# Nanobody Interface Design Against an Archaeal Acyl-CoA-Binding Protein

The target is an acyl-CoA-binding protein from Archaea.

Target sequence: MNLSKRFERSSRRVWRLKEKPDDSTLLDLYALYKQATEGDAKSPHPIPDGMVGMAKWRAWRRLRGTSVEEAMVRYCELVDSLMNRSGSPASPS

Starting nanobody, numbered sequentially like the target: QVQLQESGGGLVQPGGSLRLSCAASGFTISDYIMGWFRQAPGKEREFVAASVWSDVLTNYADSVKGRFTISTDNAKNTVYLQMNSLNSGDTAVYYCAAKSSKSLGAEEPSYYDYWGQGTQVTVSS

Predicted starting complex, target first:
Amino acid sequence: MNLSKRFERSSRRVWRLKEKPDDSTLLDLYALYKQATEGDAKSPHPIPDGMVGMAKWRAWRRLRGTSVEEAMVRYCELVDSLMNRSGSPASPS
Amino acid sequence: QVQLQESGGGLVQPGGSLRLSCAASGFTISDYIMGWFRQAPGKEREFVAASVWSDVLTNYADSVKGRFTISTDNAKNTVYLQMNSLNSGDTAVYYCAAKSSKSLGAEEPSYYDYWGQGTQVTVSS
Repeated sequence: MNLSKRFERSSRRVWRLKEKPDDSTLLDLYALYKQATEGDAKSPHPIPDGMVGMAKWRAWRRLRGTSVEEAMVRYCELVDSLMNRSGSPASPS
Repeated sequence: QVQLQESGGGLVQPGGSLRLSCAASGFTISDYIMGWFRQAPGKEREFVAASVWSDVLTNYADSVKGRFTISTDNAKNTVYLQMNSLNSGDTAVYYCAAKSSKSLGAEEPSYYDYWGQGTQVTVSS
């Protein structure tokens, strides 16, 4: 399976988690997804959309310089890790 | 008291666009998973889109991916569905819904605790 197809599949699989990940993990997923699909966060920061908006932008900005391919790999690995923690080891997907 | 009120539906030509709004009261939308569902005559209610924690995660049904965008405005406690490139298969009543954010399961209507009254979208062909 090519990386782009694996990435799209992983973005759907995360929604099958039995428990919502903590806030830090959600921000990691967000930031990796944004880096993989839009590249580096723009500067200066857009007008803030509250505390959550600032947290989202900071998480994304920390990934500046990460290639699209690397962001996709790291996203997929994070999702795999989360699914393995919550799922049966016998279920490939 | 919890209420969800959809608006923005209407009649649109194929290829057109509409933006649905869902104003929430009685709870803060960032604490819930917010979803959009739709139901065409004679069909079961189907998943369209969902958002977790002010769009930190978003999910879309395959049939709308790339054409529809869910978004949130926390200051207005309102969820939106931007619908582009509409076709006759999009004709339905659209419902806004909210569920507990304890799990990420969002595609089944039975997971949702609160529902709006719905807004009709009709794509004339």

All structures and binding effects described here are inferred by computation, and none has been measured.

## The CDR2 and CDR3 loops

The first candidate combines Leu57→Ile in the binder's CDR2 with Leu104→Ile in CDR3, and comes out far behind the starting design, the initial reference, in the prediction. In the reference, Leu57 rests against target Trp15 and Leu26, while Leu104 meets target Trp15, Leu17, Lys20 and Pro21 and forms a backbone hydrogen bond with Leu17. The candidate cannot be placed reliably on the target. Isoleucine is as hydrophobic as leucine but branches nearer the backbone, so shape may matter at one or both sites.

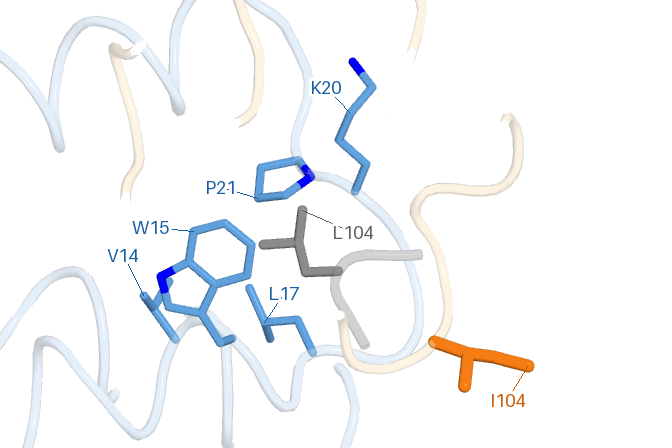
Leu104→Ile, laid onto the reference pose near target Trp15, Leu17, Lys20 and Pro21, with the old side chain gray, the new one orange and target residues blue. In every panel, a dashed line is a polar contact in that particular model; the text follows the consensus of the predictions, so the two can differ.

Pairing Asp55→Gly with Ser103→Lys puts the next candidate behind in the prediction. Binder Asp55 only grazes target Lys56, and Ser103 skims the target loop from Leu17 to Lys20; after the swaps, the binding position is uncertain. Removing an acid near one lysine and adding a positive charge near two others could both be electrostatically unfavorable.

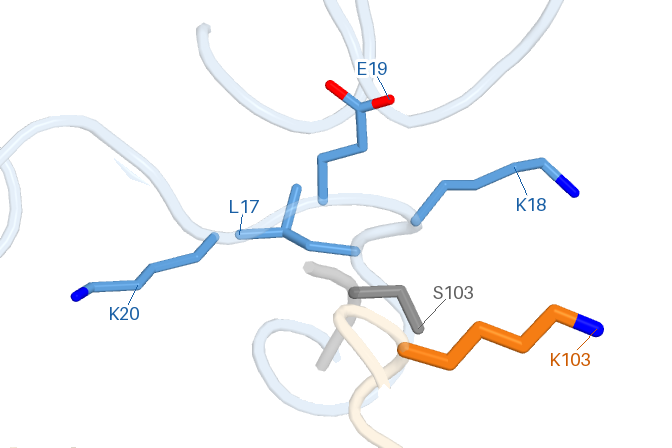
Ser103→Lys beside target Leu17, Lys18, Glu19 and Lys20.

The single swap Lys102→Arg also comes out behind. Binder Lys102 holds target Lys20 through a hydrogen bond between their backbones, and the arginine version yields no dependable model of the complex. Arginine keeps the charge and could make the same bond, so the contacts do not explain the result.

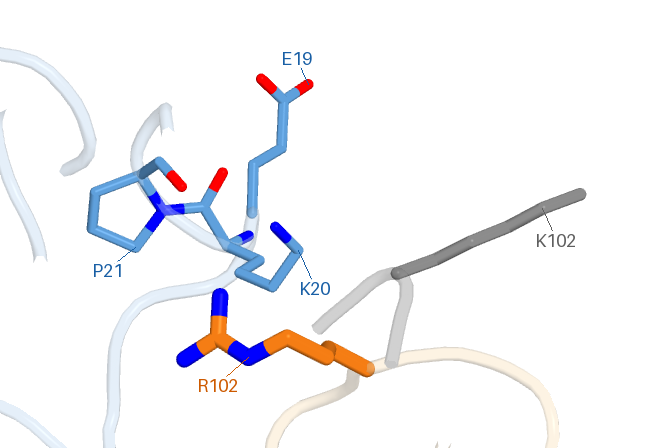
Lys102→Arg, laid onto the reference pose near target Glu19, Lys20 and Pro21.

With Asp55→Gly, Thr58→Ser, Ser101→Gly and Ser103→Asp, the prediction falls far behind the reference and settles on no clear arrangement. Of the original binder residues, only Ser101 makes firm contact, against target Lys20; Thr58 merely brushes target Trp15. Two new glycines may loosen the loops, although the four effects cannot be separated.

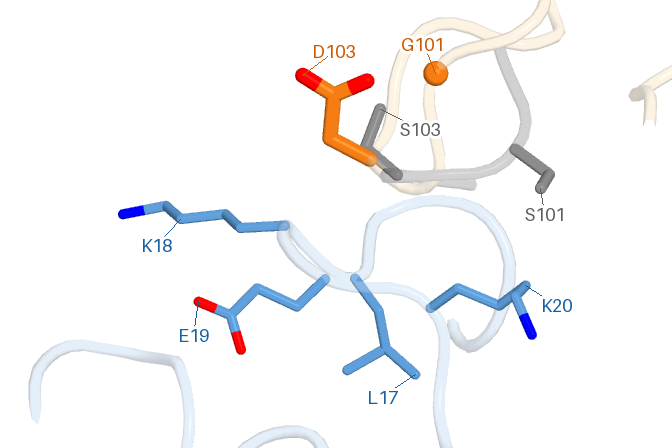
Ser103→Asp and Ser101→Gly, laid onto the reference pose beside target Leu17 to Lys20.

A candidate carrying Ser51→Asn, Ser54→Pro, Ser101→Asp and Leu104→Ile likewise ends far behind, with its placement unresolved. In the reference, binder Ser51 lies at the fringe of target Trp15, and the backbone of Ser54 hydrogen-bonds to target Lys56. Proline restricts the backbone and might distort that part of CDR2, while the other swaps alter both CDR3 side chains that lean on target Lys20.

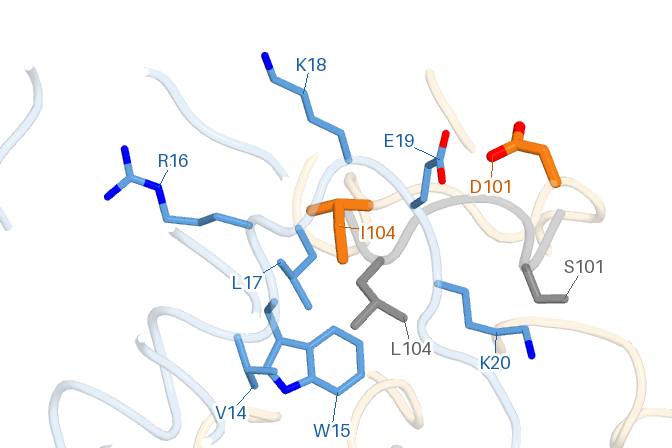
Leu104→Ile and Ser101→Asp, laid onto the reference pose along target Val14 to Lys20.

## The surface around target Trp15 and Leu26

Asp31→Asn, Trp53→Leu, Gly105→Lys and Ala106→Val together come out ahead in the prediction, and this candidate becomes the reference. Binder Leu53 keeps the tryptophan's contacts with target Asp23, Leu26 and Val52, giving up Leu27. Val106 offers a larger nonpolar group to target Trp15 than alanine does, while neither Asn31 nor Lys105 touches the target consistently. Elsewhere, binder Ala50 leaves target Trp15 and Leu104 leaves target Pro21. A better fit at 53 or 106 is plausible, but no swap can be credited individually.

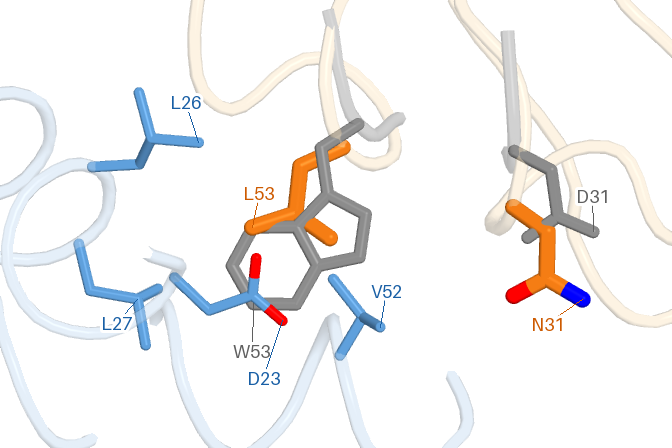
Trp53→Leu and Asp31→Asn, shown with target Asp23, Leu26, Leu27 and Val52.

Adding Asp55→Ser, Leu57→Ile, Leu104→Ile and Val106→Leu leaves the design far behind the new reference. Binder residues 57, 104 and 106 all bear on target Trp15 beforehand, and Asp55 sits lightly against target Tyr30 and Lys56. No trustworthy complex emerges afterward, perhaps because three neighbors of one rigid ring change shape at once.

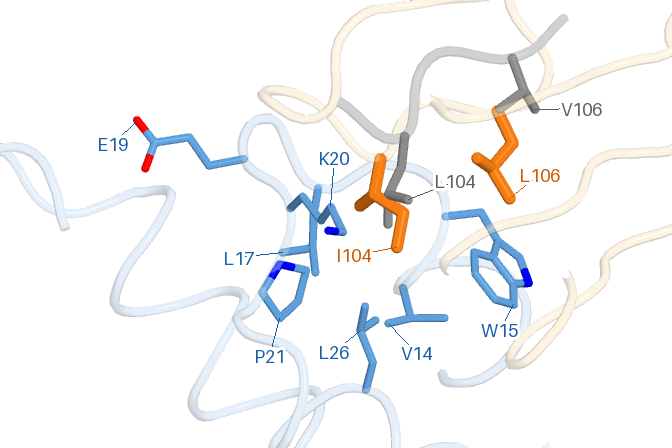
Leu104→Ile and Val106→Leu near target Val14, Trp15, Leu17, Lys20 and Pro21.

Val56→Ile with Leu104→Ile comes out behind, though the complex stays well defined. Binder residue 56 keeps target Leu26, Leu27 and Lys56 but trades Tyr30 for Val52, and binder Leu53 loses its own contact with that valine. Ile104 retains target Trp15 and Lys20 and adds Leu17. Isoleucine can therefore be accommodated at 104, and some of the cost may come from the larger residue 56 rearranging the CDR2 contacts.

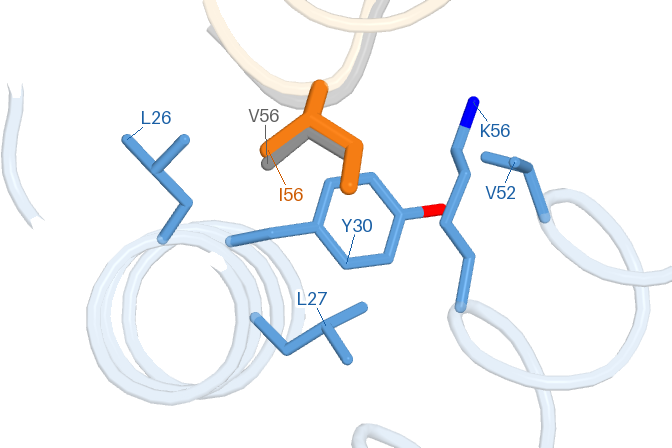
Val56→Ile among target Leu26, Leu27, Tyr30, Val52 and Lys56.

On its own, Leu57→Phe lands far behind in the prediction. The binder's new ring keeps the leucine's contacts with target Trp15 and Leu26 and reaches Val14 and Leu29 as well. Touching more residues is thus no guarantee of a better design. The site may suit the particular shape of leucine, with a broad, flat ring fitting less comfortably.

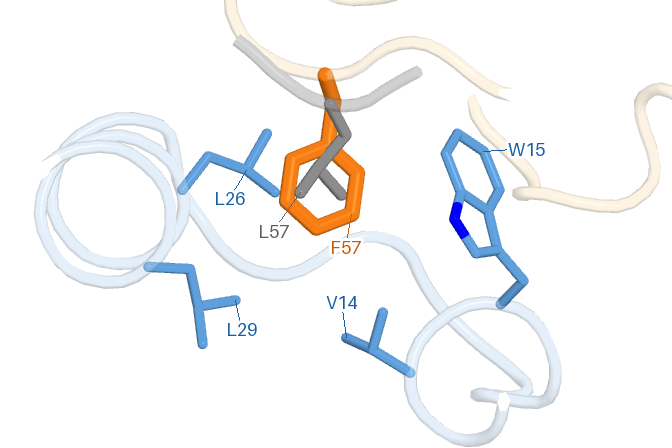
Leu57→Phe among target Val14, Trp15, Leu26 and Leu29.

The combination of Tyr32→Ser, Ser54→Ala, Lys102→Arg and Val106→Ser trails the reference. Binder residue 32 stays off the target, Ala54 preserves the contact with target Val52 and the backbone bond to Lys56, and Arg102 here keeps the backbone bond to target Lys20. Ser106 still meets target Trp15, and binder Ala50 and Leu104 regain target Trp15 and Pro21, respectively. These contacts do not account for the setback, though a polar hydroxyl may be a poorer partner for the tryptophan than valine.

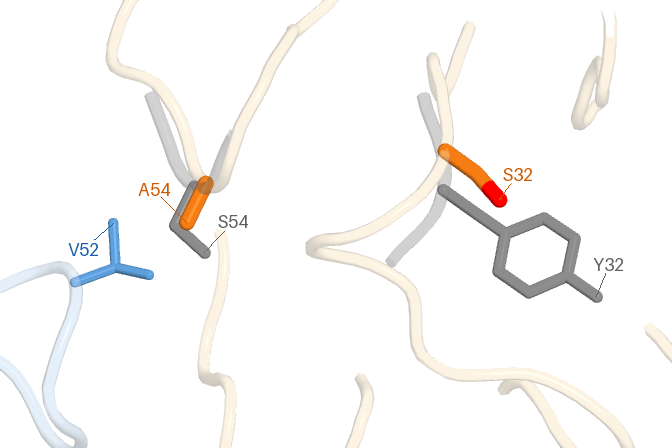
Ser54→Ala and Tyr32→Ser, shown with target Val52.

## CDR1 and the edge of the interface

Ser30→Ile, a single swap in CDR1, moves ahead in the prediction and is carried forward as the reference. The binder's serine has no lasting contact with the target, whereas isoleucine reaches target Val52; binder Leu104 also recovers target Pro21. The likely benefit is a nonpolar side chain long enough to cover an aliphatic surface that serine leaves unused.

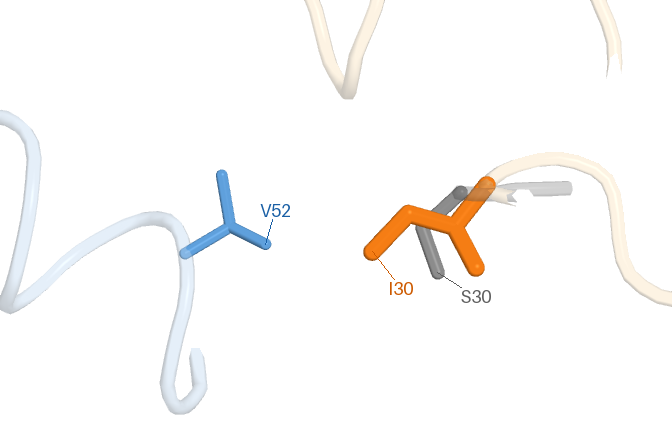
Ser30→Ile beside target Val52.

A candidate with Ile30→Ser, Asn31→Lys, Val106→Ala and Glu108→Gly drops behind. Binder residues 30 and 54 both lose target Val52, while 31 and 108 remain clear of the target. Ala106 still touches target Trp15, as binder Ala50 does again. The result is consistent with the value of Ile30, although the other three swaps may contribute.

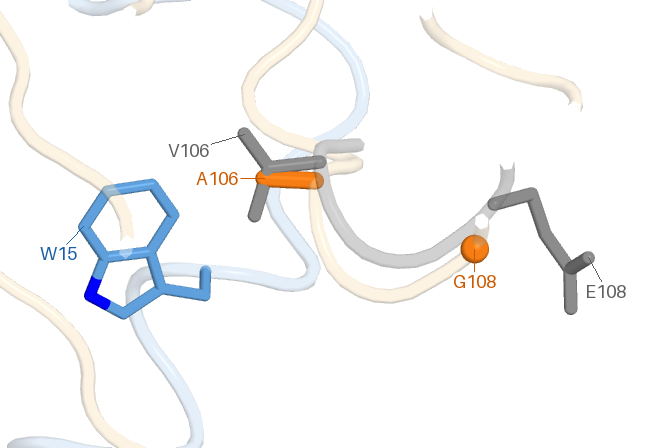
Val106→Ala and Glu108→Gly, shown with target Trp15.

## CDR2 and its neighboring loops

Ser54→Leu, Leu57→Trp, Thr58→Tyr and Leu104→Met come out far behind, without a credible binding position. In the reference, binder Ser54 contacts target Val52 and Lys56, Leu57 meets target Val14 and Trp15, and Thr58 grazes Trp15. Three much larger side chains probably crowd CDR2, and methionine may not reproduce the fit of Leu104 against target Trp15 and the adjoining loop.

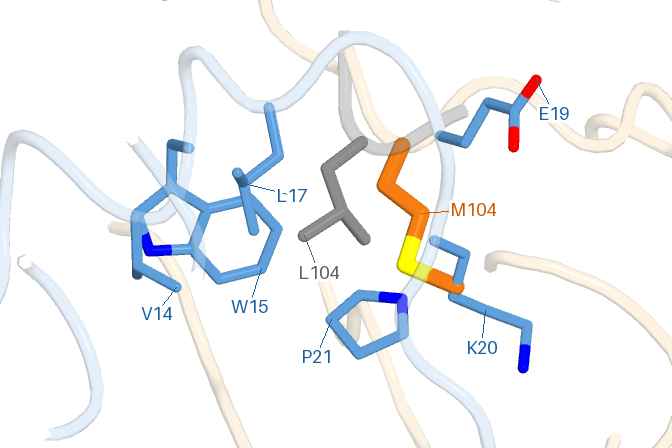
Leu104→Met, laid onto the reference pose near target Trp15, Leu17, Lys20 and Pro21.

The prediction also places Val52→Phe, Leu53→His, Asn59→Phe and Leu104→Tyr far behind. Binder Val52, Asn59 and Leu104 all adjoin target Trp15, and Leu53 lies against target Asp23 and Leu26. With rings at all four positions, the complex is no longer modelled convincingly. Aromatic groups can stack on tryptophan, but there may be too little room for so many.

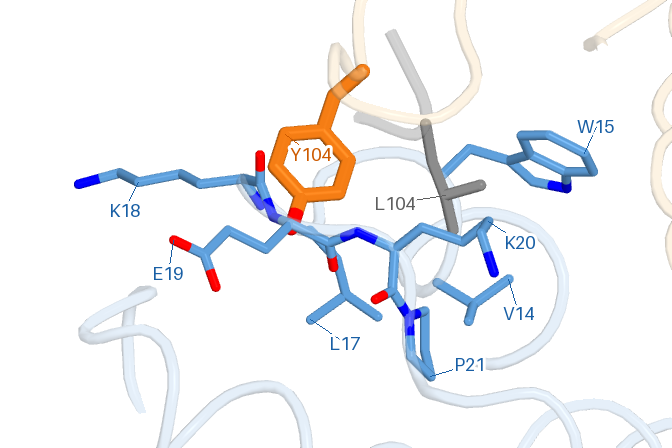
Leu104→Tyr, laid onto the reference pose near target Val14, Trp15 and Leu17 to Pro21.

For Asp55→Thr, Thr58→Ile, Asn59→Tyr and Ser101→Met, the outcome is again far behind, and the binder's placement is doubtful. The swaps remove the acid near target Lys56, enlarge two residues beside target Trp15 and lengthen the one against target Lys20. Either the lost charge or the added bulk could be responsible.

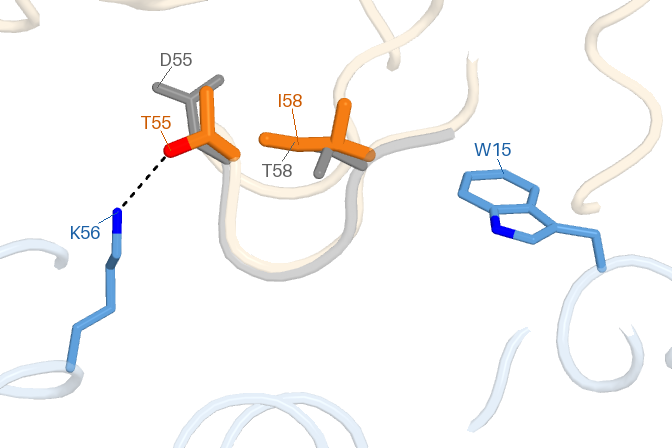
Asp55→Thr and Thr58→Ile, shown with target Trp15 and Lys56.

Ile30→Met with Leu57→Ile finishes far behind the reference. The original binder residues cover target Val52 and the target's Val14–Trp15 pair, respectively, and the candidate has no stable predicted arrangement. Every candidate containing Ile57 shares this outcome, which casts suspicion on that swap, although it is never tested alone.

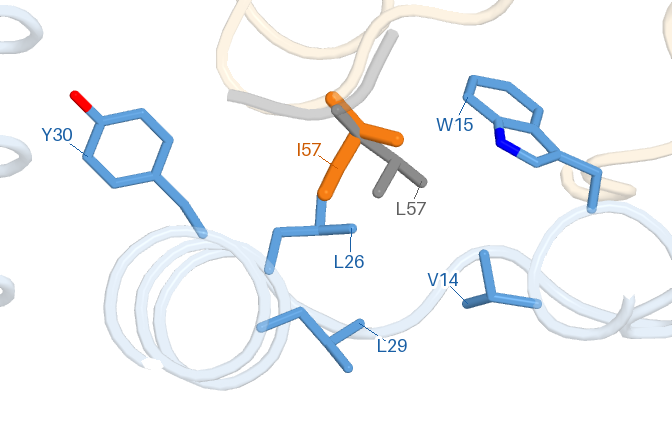
Leu57→Ile among target Val14, Trp15, Leu26, Leu29 and Tyr30.

Ile29→Val with Thr58→Ala comes out ahead in the prediction and becomes the reference. Binder residue 29 stays off the target and residue 58 still only brushes target Trp15, so the contact changes lie elsewhere. Binder Val52 gains target Lys20 and Leu26, and Asp55 forms a salt bridge with target Lys56, while the backbone bond from Ser54 to that lysine disappears. One or both smaller side chains may let CDR2 settle differently.

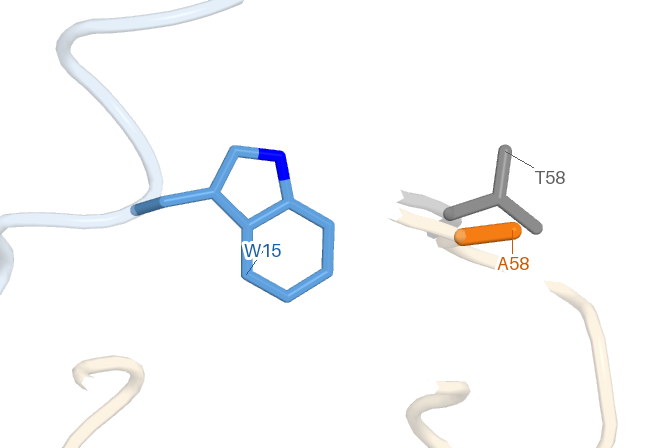
Thr58→Ala beside target Trp15.

## What the target asks of a binder

The best design overall carries Ile29→Val, Ser30→Ile, Asp31→Asn, Trp53→Leu, Thr58→Ala, Gly105→Lys and Ala106→Val. It comes out far ahead of the starting nanobody in the prediction, with a confidently modelled interface.

Final sequence: QVQLQESGGGLVQPGGSLRLSCAASGFTVINYIMGWFRQAPGKEREFVAASVLSDVLANYADSVKGRFTISTDNAKNTVYLQMNSLNSGDTAVYYCAAKSSKSLKVEEPSYYDYWGQGTQVTVSS

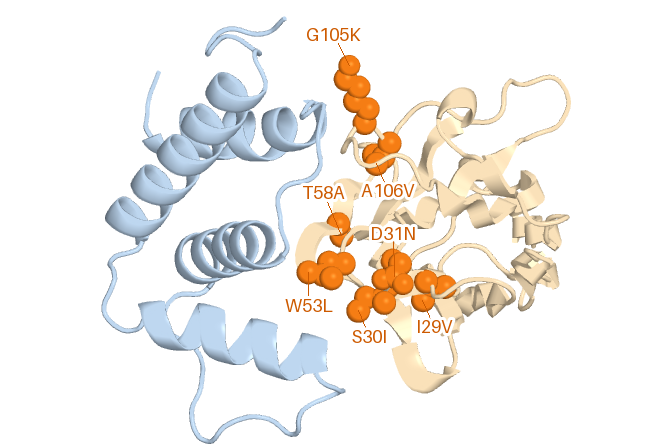
The whole final complex, with the target pale blue, the binder pale orange and side chains that differ from the start as orange spheres.

The predictions favor medium-sized aliphatic side chains around target Trp15, supplied by binder Val52, Leu57, Leu104 and Val106, with Asn59 alongside. Binder Val52, Leu53, Val56 and Leu57 also cover target Leu26, and Val56 extends this nonpolar patch to target Leu27 and Tyr30. At the edge, Ile30 against target Val52 is the only gain traced to a single swap.

Polar contacts frame this core. The backbones of binder Lys102 and Leu104 hydrogen-bond to target Lys20 and Leu17, while Ser103 and Lys105 rest against target Lys18 and Arg16. An acid at binder position 55 suits target Lys56, and small residues at 54 and 58 appear compatible with the favored CDR2 arrangement.

The predictions most directly disfavor phenylalanine at binder position 57 and arginine at 102. Isoleucine at 57 or 104, loss of Asp55 and clusters of bulky residues around target Trp15 also accompany poorer outcomes, though only in combination with other swaps. Overall, the models favor keeping Leu57 and Leu104, preserving the CDR3 backbone bonds and adding hydrophobic contact at the rim without crowding the center.